Scientist: The target is a Nudix hydrolase domain-containing protein from Bacilli.

Target sequence: MNYTKNNGYAFLDFLVVHEDEMNDYPPLAGSFAVLICSGKYLICYNIWREQWELPAGQREEHETPKQCAIRELYEETGQTINDLAFRGLLKVKNISSGLVKFNPVYAAHIEKLQPFRKNDETSGIKLWDLYETIGWIDEIDCKLLNYVK

Starting minibinder: QESAEDEHVREELLRRFFRILREVEESGGADENLEEIKEQMQEAIDEFARENGGSPANKEFVEILREIIEQSKNFEELLEAIRALYAQRRY

Structure prediction before any mutation:
Amino acid sequence: MNYTKNNGYAFLDFLVVHEDEMNDYPPLAGSFAVLICSGKYLICYNIWREQWELPAGQREEHETPKQCAIRELYEETGQTINDLAFRGLLKVKNISSGLVKFNPVYAAHIEKLQPFRKNDETSGIKLWDLYETIGWIDEIDCKLLNYVK
Amino acid sequence: QESAEDEHVREELLRRFFRILREVEESGGADENLEEIKEQMQEAIDEFARENGGSPANKEFVEILREIIEQSKNFEELLEAIRALYAQRRY
Repeated sequence: MNYTKNNGYAFLDFLVVHEDEMNDYPPLAGSFAVLICSGKYLICYNIWREQWELPAGQREEHETPKQCAIRELYEETGQTINDLAFRGLLKVKNISSGLVKFNPVYAAHIEKLQPFRKNDETSGIKLWDLYETIGWIDEIDCKLLNYVK
Repeated sequence: QESAEDEHVREELLRRFFRILREVEESGGADENLEEIKEQMQEAIDEFARENGGSPANKEFVEILREIIEQSKNFEELLEAIRALYAQRRY
């Protein structure tokens, strides 16, 4: 059994919608990148949150949700990829404020993991099968991975 | 109203806090230096407020940070409160 860490948000749903319908779901928040290699999911260890998590982050100015996912993936893991496929929207609720947000989720299958890129936010990467014991993992990310193939 | 740039500057302040806290944790004596740590954090907050204080969201963020600093009784409480605030900002 893995330990999950809740960071103040509730998982509400994962919505399978068309990418061109995304702007019908305000507010759009940060993008998630899900890489799948040999049937396992790429996760990274965040040194500030002290947990395993998916590559993700907020859009920069003039950035599309897809560009954001690609950039965050590279920055936090060193994985370079030309394109990611839109999979849907992660719907979450801030438990304290009640605010609901929608996070674009992108994915790709890769044949080989590229080397980890040293950075100021994460300390390593791992391919995770959802069952092996790894320590603390973000609760929302753990739930999300049940929906992404 | 609120831009991605506003969120980025708040995240950068939290990262600056983590660098201060981590350096002290690695050197030992964290509770003995708590008031000095809080002073350094207040100075960073004051600078942030001067540069970014025109935004209502940034003003609220500053208020939250000052409350955390005032209420934390020891290094562990301070670190965990900052970590919790940072953890909420990835969604």

Colleague: All structures and effects on binding here come from computational prediction, and none is measured.

Scientist: The first round makes R83→F, in the binder's fourth helix. What happens?

Colleague: It is predicted to weaken binding. Arginine forms a salt bridge with target E50, rests against target W48 and hydrogen-bonds to its backbone. Phenylalanine cannot supply those polar interactions, though the model gives no reliable placement for this variant. The starting design remains the baseline.

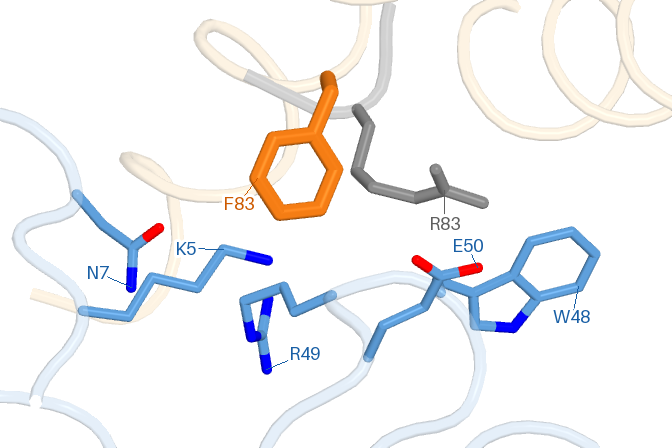
R83→F near target W48, R49 and E50, with the old side chain gray, the new one orange and target residues blue. Each close-up shows one of several predicted models, with close polar atoms joined by dashes; the text counts only contacts that most of the models share.

Scientist: What about R83→M?

Colleague: Predicted binding is weaker again. Methionine lies against target R49 but gives up the links to W48 and E50, and the salt bridge from binder R15 to target E121 also disappears. A long, flexible side chain seems insufficient without arginine's charged tip.

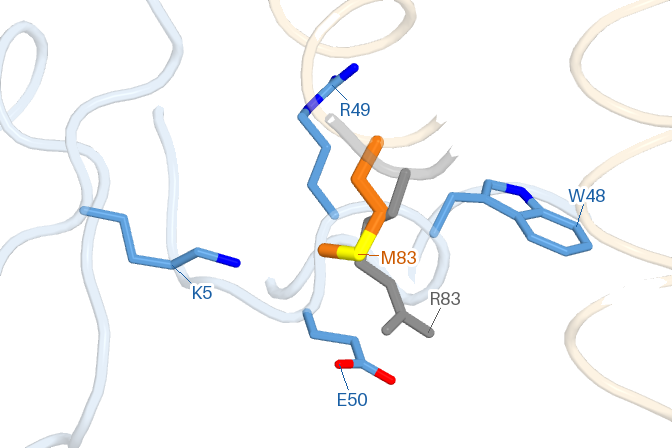
R83→M beside target W48, R49 and E50.

Scientist: And R22→K, in the first helix?

Colleague: Predicted binding is about the same, so the baseline stays. Both residues lean on target W48, suggesting that either one's hydrocarbon stem will serve. A new contact between binder Q88 and target Y9 brings no evident benefit.

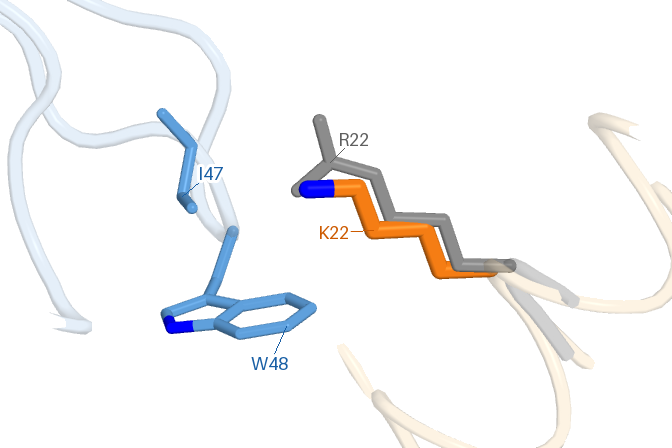
R22→K beside target I47 and W48.

Scientist: What does R89→W do in the binder's C-terminal loop?

Colleague: It leaves predicted binding essentially unchanged and is not kept. Arginine hydrogen-bonds to target Q58 through its backbone, while tryptophan only grazes that residue. The side chain here probably contributes little.

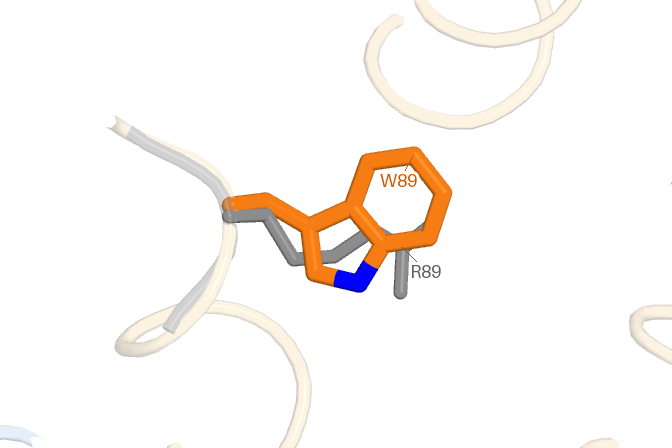
R89→W, with no target residue near enough to be drawn.

Scientist: Back in the fourth helix, how does A87→K fare?

Colleague: This design is predicted to bind more weakly. Alanine nestles against target N7 and R49. Lysine may crowd that spot and bring a positive charge too near R49, but the resulting complex is too uncertain to confirm either idea.

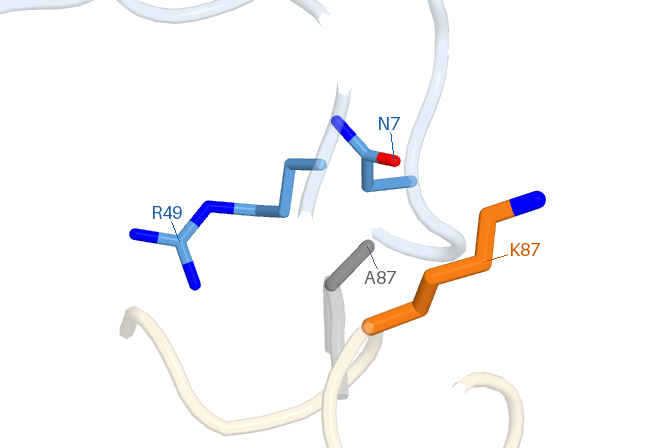
A87→K beside target N7 and R49.

Scientist: Next is R15→K, in the first helix.

Colleague: That is predicted to strengthen binding, and it becomes the baseline. Lysine preserves the salt bridge with target E121 and also settles against that residue, while binder Y91 gains contact with target V92. The smaller charged group may simply fit better beside the glutamate.

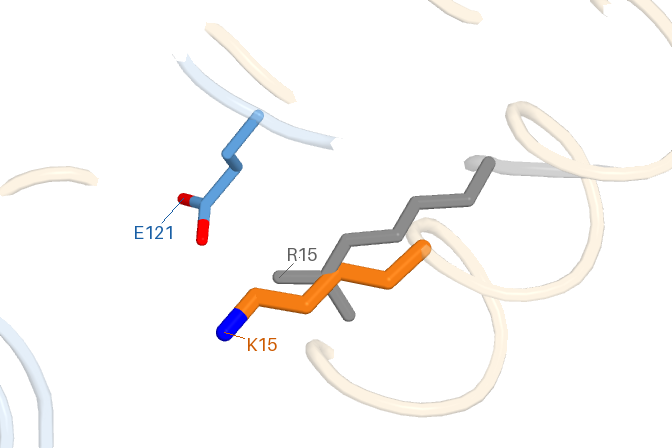
R15→K beside target E121.

Scientist: With K15 in place, what comes of F18→Y, a turn along the helix?

Colleague: It is predicted to impair binding. Either ring meets target W48, but binder A4, E5 and H8 lose their respective contacts with target R59, E61 and E60. Accommodating the added hydroxyl may move the helix enough to loosen its N-terminal end.

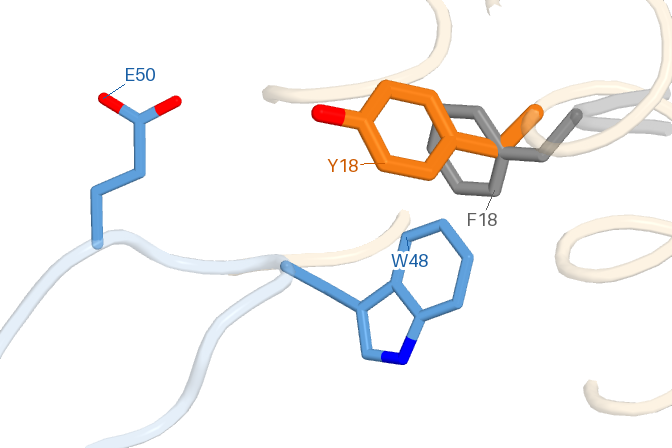
F18→Y near target W48 and E50, with the old binder laid onto the new pose.

Scientist: And R83→H?

Colleague: Predicted binding is weaker. Histidine touches target R49 and hydrogen-bonds to its backbone, replacing arginine's links to target W48 and E50. The start of the first helix loses contacts too. Phenylalanine, methionine and histidine all lack a dependable positive charge, which points to the E50 salt bridge as the valuable feature.

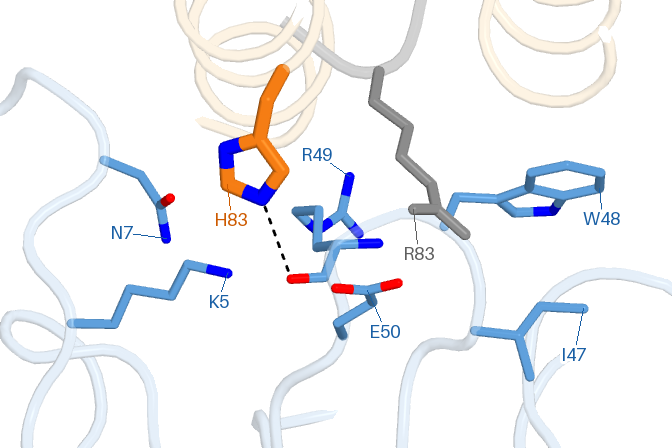
R83→H near target W48, R49 and E50.

Scientist: What happens with K15→Q?

Colleague: The change is predicted to diminish binding. Glutamine still reaches target E121, but a hydrogen bond replaces lysine's salt bridge and close fit. A neutral donor appears to be a poorer partner for this carboxylate than a cation.

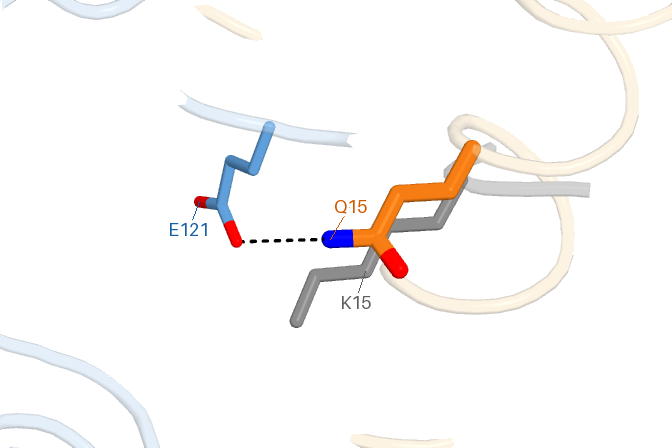
K15→Q beside target E121.

Scientist: How about A4→Q, near the start of the first helix?

Colleague: It makes little difference to predicted binding, so alanine stays. Alanine touches target R59, whereas glutamine also reaches target A29 and Q58, hydrogen-bonding to Q58 and the R59 backbone. Extra contacts need not pay off, perhaps because a flexible polar group must give up water and freedom to make them.

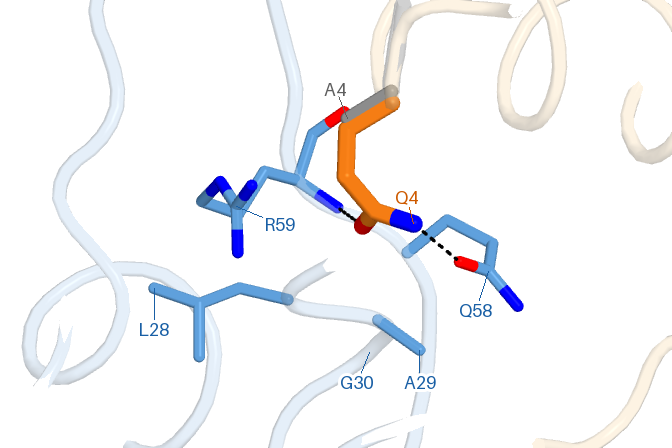
A4→Q near target A29, Q58 and R59.

Scientist: The next round pairs Y86→K in the fourth helix with R90→K in the terminal loop.

Colleague: Together they are predicted to weaken binding. At position 86, lysine keeps contact with target W48 and trades tyrosine's hydrogen bond to target E121 for a salt bridge, but lets go of target R49. Binder R90 sits against target F32, R49 and E53, forms salt bridges with E53, D138 and D141, and hydrogen-bonds to the L54 backbone. Its replacement merely brushes target Q58 and K101, and the binder shifts. Losing that network is a plausible cause, although this round cannot separate the changes.

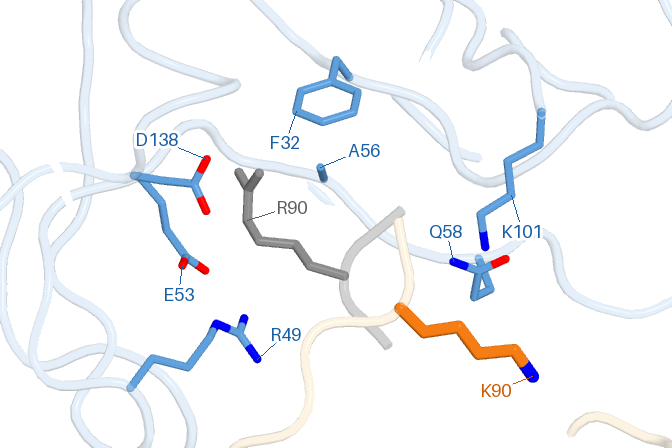
R90→K near target F32, E53, Q58, K101 and D138.

Scientist: What does K15→Y do?

Colleague: Predicted binding is far weaker. Tyrosine touches and hydrogen-bonds to target E121, but the salt bridge is gone, and the first helix rearranges its contacts with target R59, E60 and E61. As with glutamine, lost charge probably matters, and the bulky ring may add to the cost.

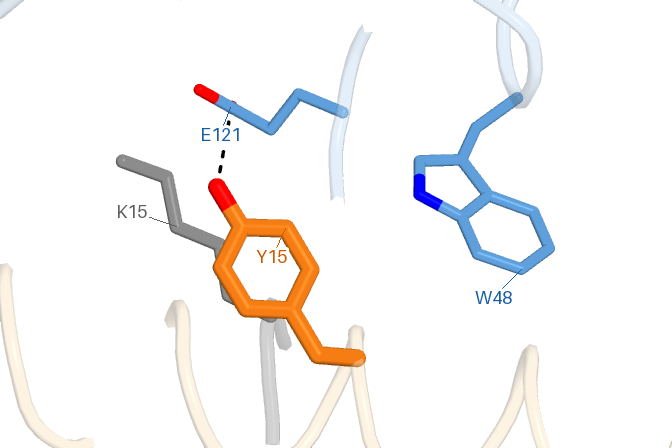
K15→Y beside target W48 and E121.

Scientist: And A4→V together with A87→E?

Colleague: The pair is predicted to impair binding severely. Valine keeps alanine's contact with target R59. Glutamate forms a salt bridge with target K5 but abandons target N7 and R49, and binder R83 fits less closely against target E50. Position 87 looks the likelier cause, given the lysine result there, but neither change is tested alone.

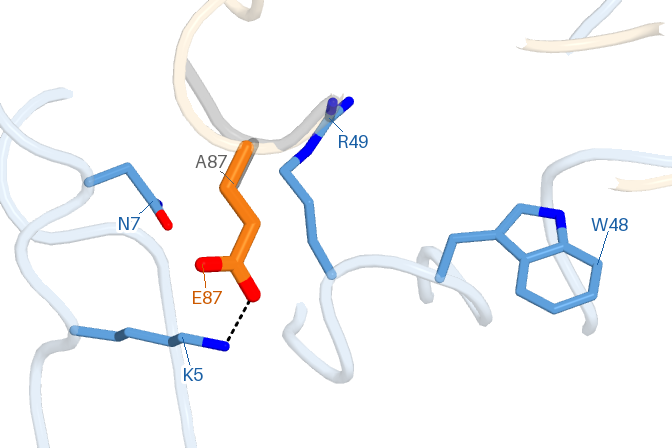
A87→E near target K5, N7 and R49.

Scientist: What about A87→S?

Colleague: Predicted binding holds roughly level, and the baseline keeps alanine. Serine preserves the contacts with target N7 and R49, though binder Y91 slips away from target V92. Set beside lysine and glutamate, this suggests a site suited to small, uncharged side chains.

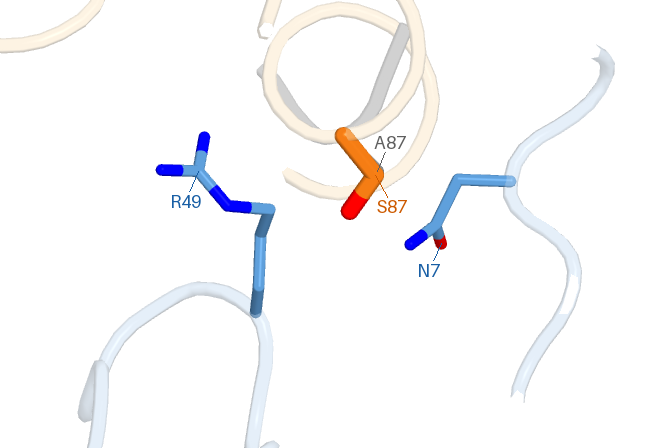
A87→S beside target N7 and R49.

Scientist: How does R90→M fare?

Colleague: The design is predicted to bind much more weakly. Methionine only skims target Q58, losing the salt bridges to target E53, D138 and D141 and the hydrogen bond to the L54 backbone. The binder moves, and its first helix sheds contacts. Since lysine also fails to hold this network in the paired round, the acidic cluster probably favors arginine's broad guanidinium group, which donates hydrogen bonds in several directions.

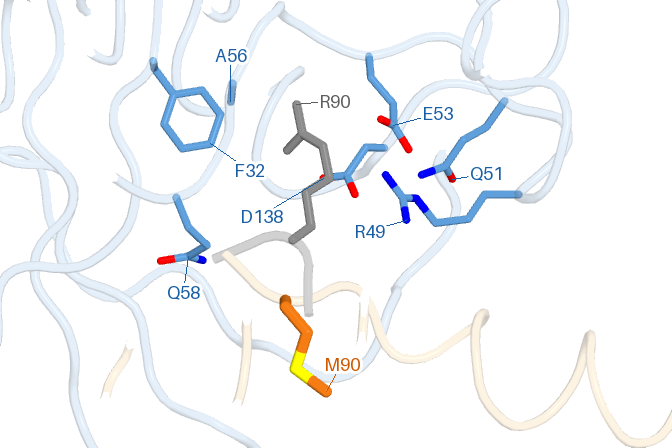
R90→M near target F32, E53, Q58 and D138.

Scientist: What comes of F18→L?

Colleague: It is predicted to improve binding, so L18 joins K15 in the baseline. Leucine still rests against target W48. Elsewhere, binder Y86 gains a hydrogen bond to target N46 and binder Y91 to target D141, while binder R83 loses its bond to the W48 backbone and its close fit against target E50. A smaller hydrophobic residue may let the neighboring parts settle more favorably.

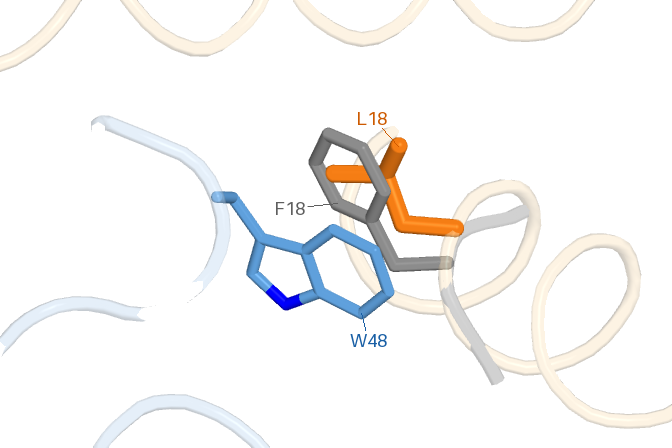
F18→L beside target W48.

Scientist: From there, what about K15→R with L18→I?

Colleague: That combination is predicted to diminish binding. Arginine retains the salt bridge to target E121, and both new residues touch target W48. Binder R22 gains a salt bridge with target E50, but binder Y86 loses its bond to target N46, and binder E5 and H8 leave target E61 and E60. The result fits the earlier preference for lysine, though isoleucine's branching near the backbone could also contribute.

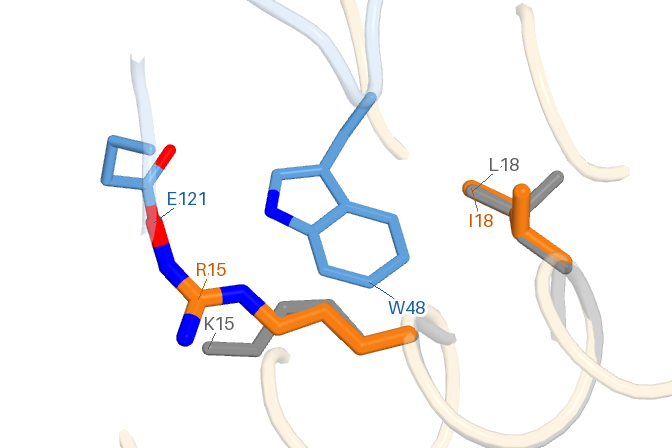
K15→R and L18→I near target W48 and E121, with the old binder laid onto the new pose.

Scientist: Next come H8→Y and R22→T, both in the first helix.

Colleague: They are predicted to boost binding, and both enter the baseline. Tyrosine keeps histidine's contacts with target Q58, R59 and E60 and adds a hydrogen bond to E60. Threonine hydrogen-bonds to target W48, where arginine only leans on it. Binder K15 and R19 now also touch W48, although binder Y86 loses its bond to target E121. Either change, or both, could account for the gain.

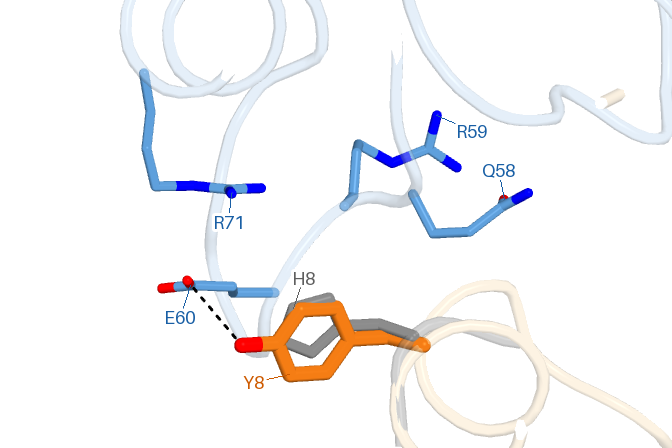
H8→Y beside target Q58, R59 and E60.

Scientist: And A4→W?

Colleague: Predicted binding hardly moves, so the baseline stands. Tryptophan extends alanine's contact with target R59 to E60 and E61. As with glutamine, covering more of this loop from position 4 brings no clear advantage, perhaps because the site is peripheral.

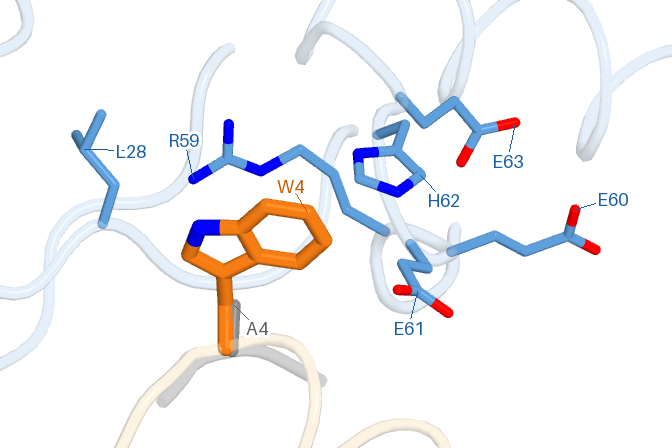
A4→W near target R59, E60 and E61.

Scientist: Which design comes out best overall?

Colleague: The one carrying H8→Y, R15→K, F18→L and R22→T. It is predicted to bind far more tightly than the starting design, and its interface is modelled with confidence.

Final sequence: QESAEDEYVREELLKRFLRILTEVEESGGADENLEEIKEQMQEAIDEFARENGGSPANKEFVEILREIIEQSKNFEELLEAIRALYAQRRY

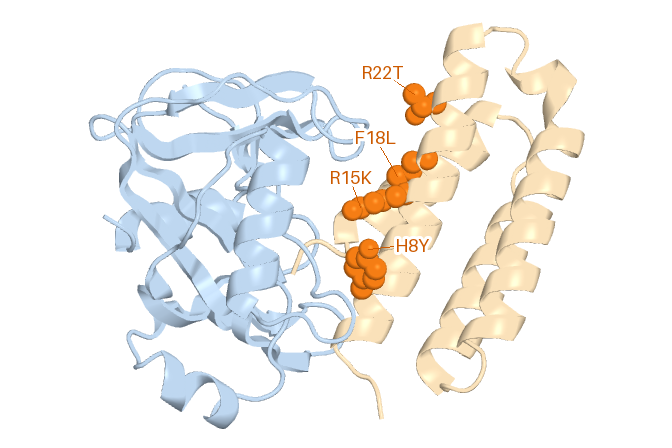
The whole final complex, with the target pale blue, the binder pale orange and side chains that differ from the start as orange spheres.

Scientist: So what does this target want from a binder?

Colleague: The predictions favor positive charges matched to its acidic sites: arginine at binder position 90 for the cluster around target E53 and D141, arginine at 83 for target E50, and lysine at 15 for target E121. Around target W48, they favor leucine at binder position 18 over an aromatic ring. Threonine at 22 and tyrosine at 8, hydrogen-bonding to target W48 and E60 respectively, are supported as a pair.

Binder Y86 lies against target W48 and R49, and binder Y91 occupies a hydrophobic patch formed by target Y9, F32, L90, V92 and I140. Both look worth keeping, though neither is changed on its own. Binder position 87 appears to need something small, such as alanine or serine, while 4 and 89 tolerate even tryptophan.

The predictions argue against removing the charge at binder positions 15, 83 or 90, placing tyrosine at 18, or putting a long charged residue at 87. They also suggest checking the whole interface after each change, since a new local contact can come with losses far from the altered residue.